The target is a MoaD/ThiS family protein from a Candidatus Bathyarchaeota archaeon, possibly a single domain of it: MSFLYVVGRGAFRMRIRVEFVGQLREATGCGQTIVDIEKDSSLLDLVRALAKSYGAKFEERVFVIGTANEIVEDLSILLNGRVIPRDKASSTELNDNDTVVLMPEVII

The starting binder is a nanobody, numbered sequentially along its chain: QVQLQESGGGLVQAGSSLRLACAATGSISSLKTIGWYRQAPGKQRGMVAIISSGGSIEYADSVKGRFTISRDNAKNTVYLQMNSLKPEDTATYYCHAIRVSDYGGIRYISIYWGQGTQVTVSS

This is the structural model for those sequences.
């Protein structure tokens, strides 16, 4: 039965606005991107997809080198203005039209 | 929109081989990445093998030398040849793809998953 593919795929996707701050604007060449992702996706899934899309310069700014699960200490993640702890990224669900801000900490 | 359908999973004994296939709607050569992730119970999905649009291939360390990813652009199908299977390879295997489009100075990223196919490796 193909009913699931019609209803599930069309009804279960989300559009997420991602904003880049500081060095991530340089790494991506832009201030924002729009991500279309499955409804059950986590904040960590989103960051992983961004890393695969933008490549090594982005990846090294968001993940501990050699991992795809450990977000670096000096990255702040905001979901709709609320700071999300790094260790909660995998358990943080996203909703349609959410805004995620990726903000490297300023290092003097 | 891309739709992905996996096949080829099953129950096998350790040391056996399986070949997974992922059929995609649309051209797979235009995708930023296409490949395989897997998820064992109680764990997060982890990358297994990915082909990038430039043709480069990445494997998880745990499968290097045993698994081989390949694609057939004419059939819009990606394969995962899994040799020397171990009980640790037991998982649901998902086809995964990323499409990237740029319009008006904005990058649009679409992520697609298949429904999954079960691979169970008994000792």
């Amino acid at each position: 039965m193909s009913f699931l593919y019609v209803v599930g795929r069309g009804a279960f996707r989300m559009r997420i606005r991602v904003e880049f701050v500081g060095q991530l604007r340089e790494a991506t060449g832009c201030g924002q991107t729009i991500v279309d992702i499955e409804k059950d996706s986590s904040l960590l899934d989103l960051v992983r997809a961004l890393a695969k899309s933008y490549g090594a310069k982005f990846e090294e700014r968001v993940f501990v080198i050699g991992t795809a699960n450990e977000i670096v200490e000096d990255l702040s993640i905001l979901l709709n203005g609320r700071v999300i702890p790094r260790d909660k990224a995998s358990s943080t669900e996203l909703n349609d039209n959410d805004t995620v801000v990726l903000m490297p900490e300023v290092i003097i | 929109q891309v739709q992905l359908q996996e096949s080829g999973g099953g129950l096998v004994q350790a040391g056996s081989s399986l070949r997974l296939a992922c059929a995609a709607t649309g051209s797979i050569s235009s995708l930023k990445t296409i490949g395989w992730y897997r998820q064992a119970p109680g764990k997060q999905r982890g990358m297994v093998a990915i082909i990038s649009s430039g043709g480069s291939i990445e494997y998880a360390d745990s499968v290097k030398g045993r698994f081989t990813i390949s694609r057939d652009n004419a059939k819009n199908t990606v394969y995962l040849q899994m040799n020397s299977l171990k009980p640790e390879d037991t998982a649901t295997y998902y086809c995964h793809a990323i499409r990237v489009s740029d319009y008006g100075g904005i990058r649009y990223i679409s992520i697609y998953w298949g429904q999954g196919t079960q691979v169970t490796v008994s000792s």

The site comprises a target strand, Thr33 to Glu38, the neighboring Arg13 and Arg15, and a helix running from Arg48 to Tyr54. The binder's CDR3 lies along the strand, with Arg107, Ile109 and Ile111 forming backbone hydrogen bonds to target Ile34 and Asp36. All structures and binding effects here are computed, so they are plausible estimates rather than measurements.

## Variant 1: positions 106, 109 and 111

Tryptophan in place of Ile106, leucine in place of Ile109 and aspartate in place of Ile111 are together predicted to diminish binding sharply. No reliable pose emerges. In the starting design, binder Ile106 only grazes the target, while Ile109 rests on target Val35 and Ser53, and Ile111 on Ile37 and Ala49. Disturbing that packing may be costly, but no single mutation can be blamed.

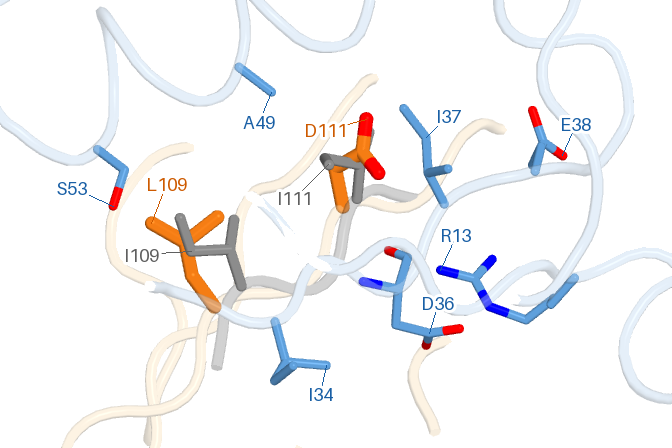
Leucine in place of Ile109 and aspartate in place of Ile111 are overlaid on the earlier pose near target Ile34, Asp36 and Ala49, with old side chains gray, new ones orange and target residues blue. Here and below, any dashes link polar atoms that lie close in one sampled model; only those that persist from model to model count as bonds in the text.

## Variant 2: position 107

Glutamate in place of Arg107 is predicted to boost binding. The arginine packs against target Tyr54. Glutamate keeps that contact and the backbone pairing, and adds hydrogen bonds to target Thr33 and Tyr54. A carboxylate is a good acceptor for hydroxyl groups, which probably explains the gain. This becomes the running best.

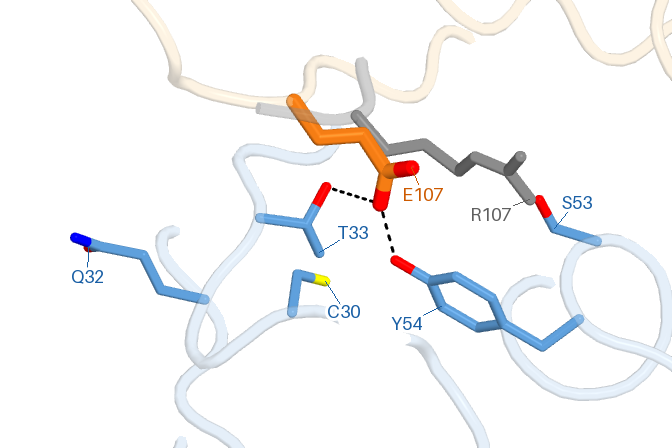
Glutamate in place of Arg107, beside target Thr33 and Tyr54.

## Variant 3: positions 103, 106 and 111

With glutamate in place of Tyr103, threonine in place of Ile106 and glutamate in place of Ile111, predicted binding is greatly improved. Binder position 103 has no lasting contact before or after, and 106 stays against target Ile34. Glu111 gives up packing on target Ile37 but forms a salt bridge with Lys52, while binder Glu58 loses its bridge to that lysine. Binder Tyr37 now also meets Lys52, and binder Lys32 hydrogen-bonds to the backbone of target Ser53. The new bridge is a plausible contributor, though this variant cannot separate the mutations. All three are carried forward.

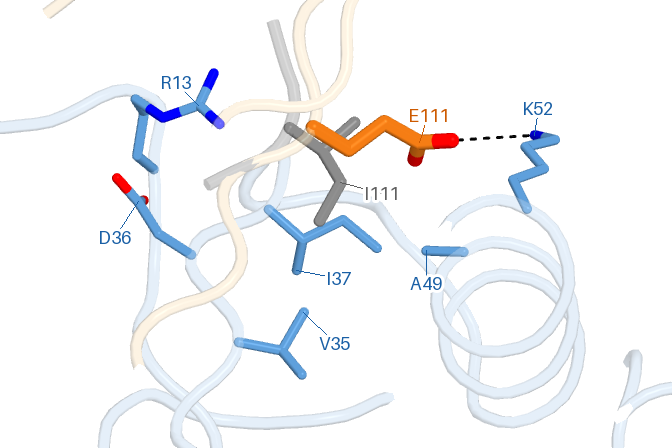
Glutamate in place of Ile111, with target Ile37, Ala49 and Lys52.

## Variant 4: position 112

Tryptophan in place of Tyr112 leaves predicted binding essentially unchanged. Either ring packs against target Arg13, as aromatic faces often do with arginine. The running best keeps tyrosine.

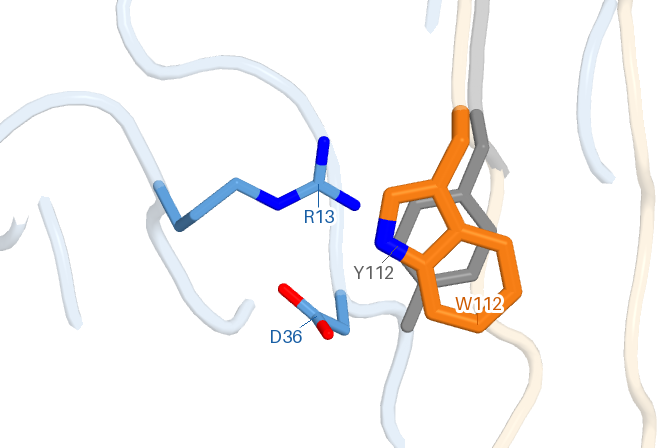
Tryptophan in place of Tyr112, near target Arg13 and Asp36.

## Variant 5: positions 107, 108 and 110

The calculation strongly disfavors aspartate in place of Glu107, arginine in place of Tyr108 and arginine in place of Ser110, and cannot place the binder with confidence. Aspartate may be too short to reach target Thr33 and Tyr54. Arg108 could be repelled by target Arg15, on which the tyrosine rests, and Arg110 replaces a small hydrogen-bond partner of target Asp36. Any of these could be responsible.

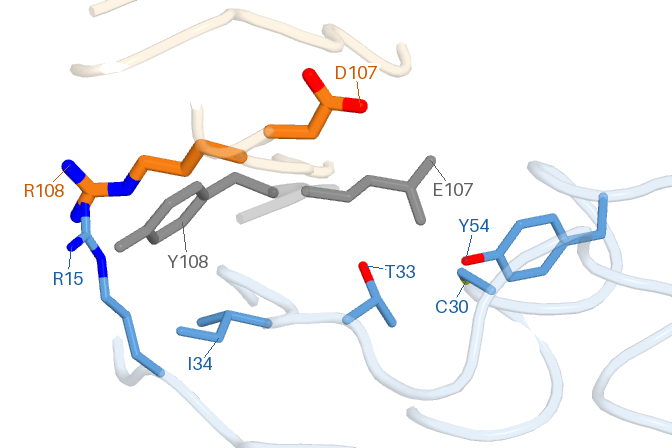
Aspartate in place of Glu107 and arginine in place of Tyr108, overlaid on the earlier pose near target Arg15, Thr33 and Tyr54.

## Variant 6: positions 106, 107 and 112

Lysine in place of Thr106, glutamine in place of Glu107 and lysine in place of Tyr112 are expected to hurt badly, again leaving no dependable pose. In the running best these positions meet target Ile34, Thr33 with Tyr54, and Arg13, respectively. Together the mutations make CDR3 more positive, which probably suits a surface bearing arginines and lysine poorly.

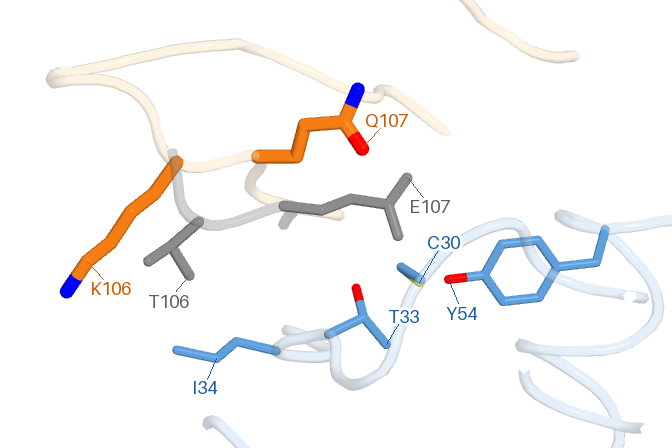
Glutamine in place of Glu107 and lysine in place of Thr106, overlaid on the earlier pose near target Thr33, Ile34 and Tyr54.

## Variant 7: position 110

Histidine in place of Ser110 is predicted to be harmless, with no clear gain. Both side chains touch and hydrogen-bond to target Asp36, suggesting that donors of different sizes can serve. Serine stays.

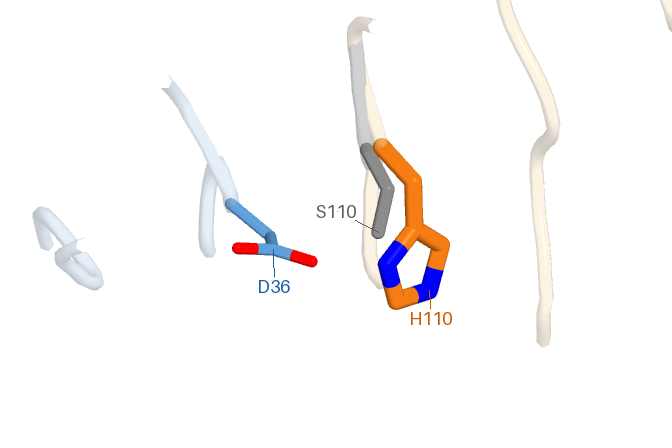
Histidine in place of Ser110, beside target Asp36.

## Variant 8: position 109

Predicted binding is about the same with methionine in place of Ile109. Isoleucine touches target Thr33, Ser53 and Tyr54; methionine keeps Ser53 and trades the others for Val35, Ala49 and Leu50. The backbone pairing survives, and one hydrophobic fit between strand and helix appears as good as the other. Isoleucine is retained.

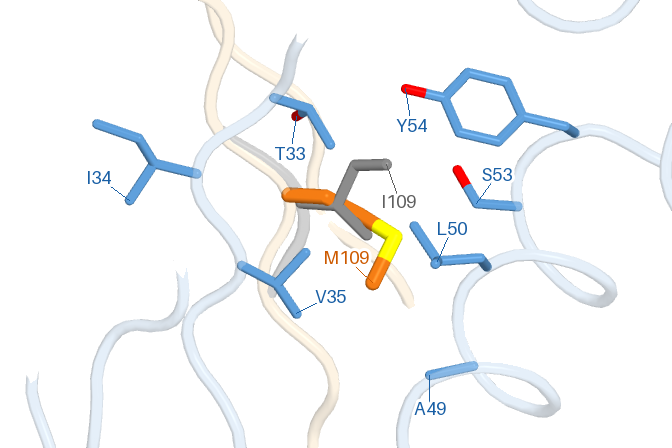
Methionine in place of Ile109, among target Val35, Ala49, Leu50 and Ser53.

## Variant 9: position 98

Aspartate in place of Ile98 is predicted to be very harmful, and no trustworthy complex results. The isoleucine lies against target Lys52 and Ser53. A nearby lysine might seem to invite an acid, but aspartate probably sacrifices nonpolar packing and buries a charge without a well-placed partner.

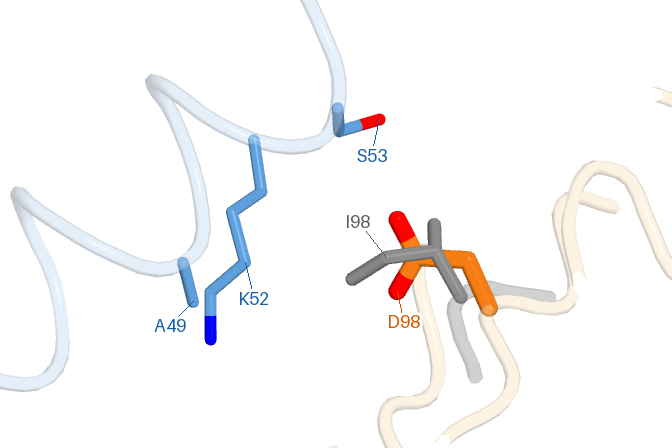
Aspartate in place of Ile98, overlaid on the earlier pose near target Lys52 and Ser53.

## Variant 10: position 111

Arginine in place of Glu111 is predicted to diminish binding greatly. The pose becomes uncertain, so new contacts cannot be read. Reversing the charge removes the salt bridge to target Lys52 and presumably introduces repulsion.

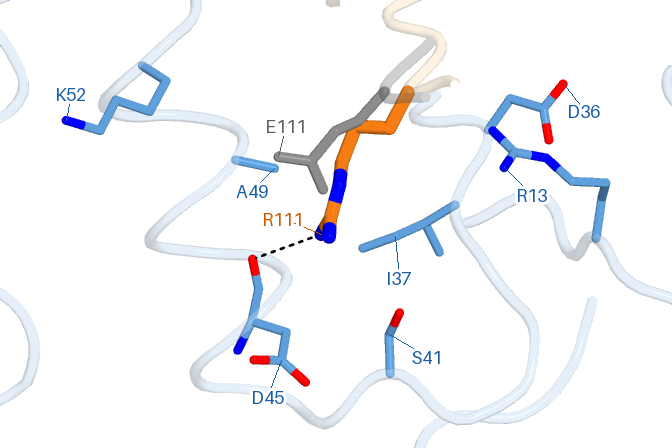
Arginine in place of Glu111, overlaid on the earlier pose near target Arg13, Asp45 and Lys52.

## Variant 11: position 111

Tyrosine in place of Glu111 is also strongly disfavored by the calculation, with no convincing pose. A neutral ring cannot form the bridge to target Lys52 and may be too bulky beside Ala49.

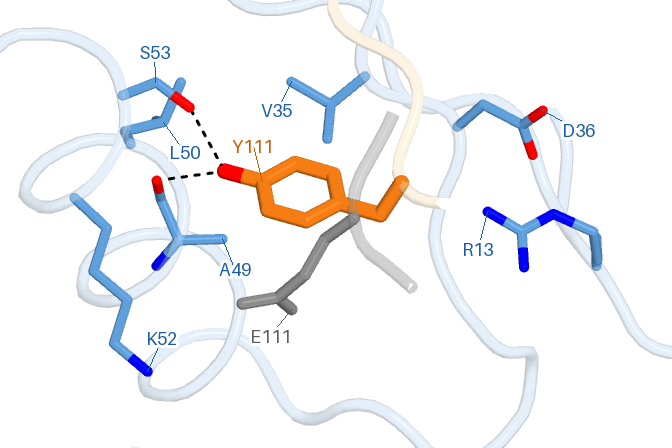
Tyrosine in place of Glu111, overlaid on the earlier pose near target Ala49 and Lys52.

## Variant 12: position 108

Valine in place of Tyr108 is expected to help. Tyrosine packs on target Arg15 and Ile34, whereas valine touches only Ile34. Meanwhile binder Glu103, previously without a stable partner, forms a salt bridge with Arg15. Removing the ring may open the way for this pairing, and valine's β-branched shape generally suits a strand. This is the new running best.

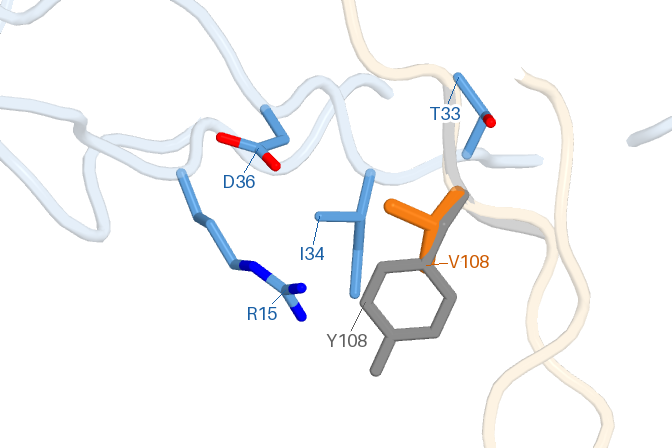
Valine in place of Tyr108, near target Arg15 and Ile34.

## Variant 13: position 111

With leucine in place of Glu111, predicted binding is much reduced. Leucine keeps the backbone hydrogen bonds and packs on target Ile37 and Ala49, like the original isoleucine. However, target Lys52 loses its salt bridge and its packing with binder Tyr37 and His96. This single mutation suggests that the charge pair is worth more than extra hydrophobic contact.

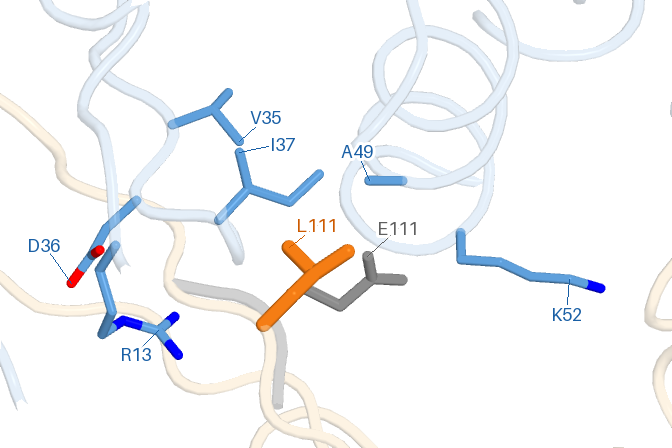
Leucine in place of Glu111, with target Ile37, Ala49 and Lys52.

## Variant 14: positions 106, 111 and 112

Valine in place of Thr106, glycine in place of Glu111 and arginine in place of Tyr112 are together expected to hurt considerably. Val106 still touches target Ile34. Gly111 keeps the backbone bonds but loses the side-chain contacts with target Ala49 and Lys52, and Arg112 brings a like charge close to target Arg13. The latter two changes are the likelier causes, in unknown proportions.

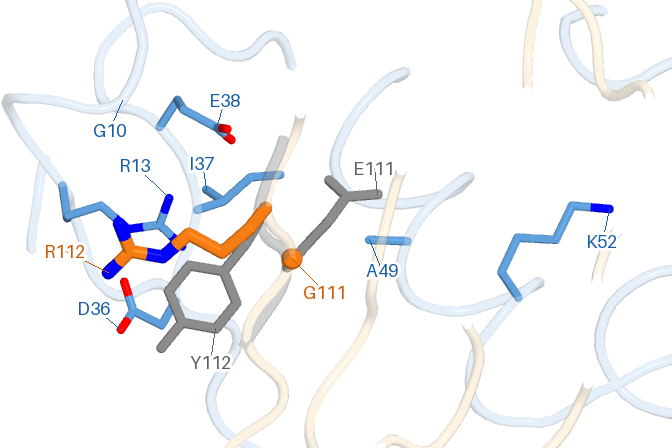
Glycine in place of Glu111 and arginine in place of Tyr112, near target Arg13, Ala49 and Lys52.

## Variant 15: position 112

Tryptophan in place of Tyr112, now in a binder carrying Val108, is predicted to be very harmful. The binder adopts a different pose, in which the tryptophan leaves target Arg13, hydrogen-bonds to the backbone of Thr28 and rests on Gly29. The contacts do not explain why the same mutation is neutral in variant 4, but tolerance in one background need not transfer to another.

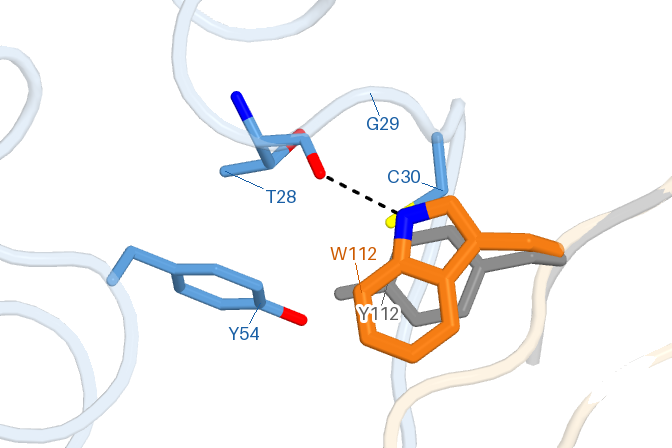
Tryptophan in place of Tyr112, near target Thr28 and Gly29, with the old binder overlaid on the new pose.

## Variant 16: position 112

Glutamate in place of Tyr112 is heavily disfavored by the calculation. Despite their opposite charges, it hardly reaches target Arg13, on which the tyrosine packs. The pose shifts, binder Glu107 loses a hydrogen bond to target Thr33, and binder Ser110 leaves target Asp36. The ring may help hold CDR3 in position.

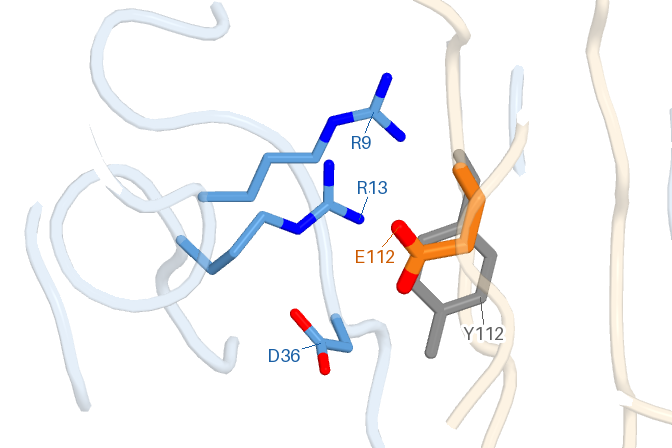
Glutamate in place of Tyr112, near target Arg9, Arg13 and Asp36.

## The resulting design

The overall best is variant 12, which carries Glu103, Thr106, Glu107, Val108 and Glu111. Its predicted binding is greatly improved over the start, and its interface is modelled with confidence.

Its sequence is: QVQLQESGGGLVQAGSSLRLACAATGSISSLKTIGWYRQAPGKQRGMVAIISSGGSIEYADSVKGRFTISRDNAKNTVYLQMNSLKPEDTATYYCHAIRVSDEGGTEVISEYWGQGTQVTVSS

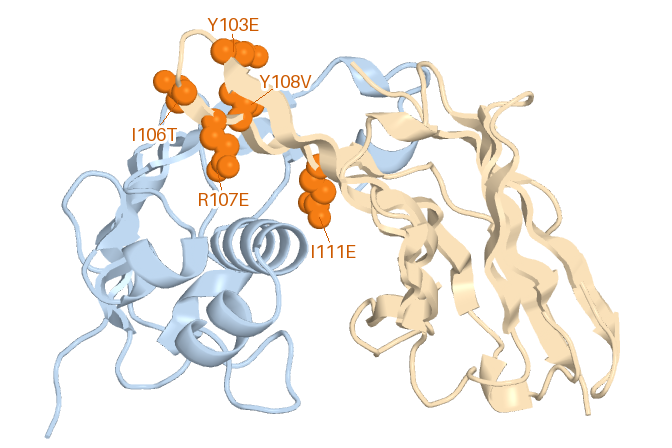
The final complex, with the target pale blue, the binder pale orange and side chains that differ from the start as orange spheres.

The predictions favor a CDR3 whose positions 107, 109 and 111 pair backbone to backbone with target Ile34 and Asp36. Glutamate is favored at binder 111 for target Lys52, and at 107 for Thr33 and Tyr54. Valine at 108 appears to leave room for binder Glu103 to reach target Arg15. The calculation also supports hydrophobic side chains at binder 98 and 109, a hydrogen-bond donor at 110 facing target Asp36, and tyrosine at 112 against target Arg13.

It argues against replacing binder Glu111 and against adding positive charge to CDR3, though the latter evidence comes mostly from combined mutations. Tryptophan at 112 is unreliable. Acids are not a general remedy either: they are favored where they reach a partner, and disfavored at binder 98 and 112, where they replace packing side chains.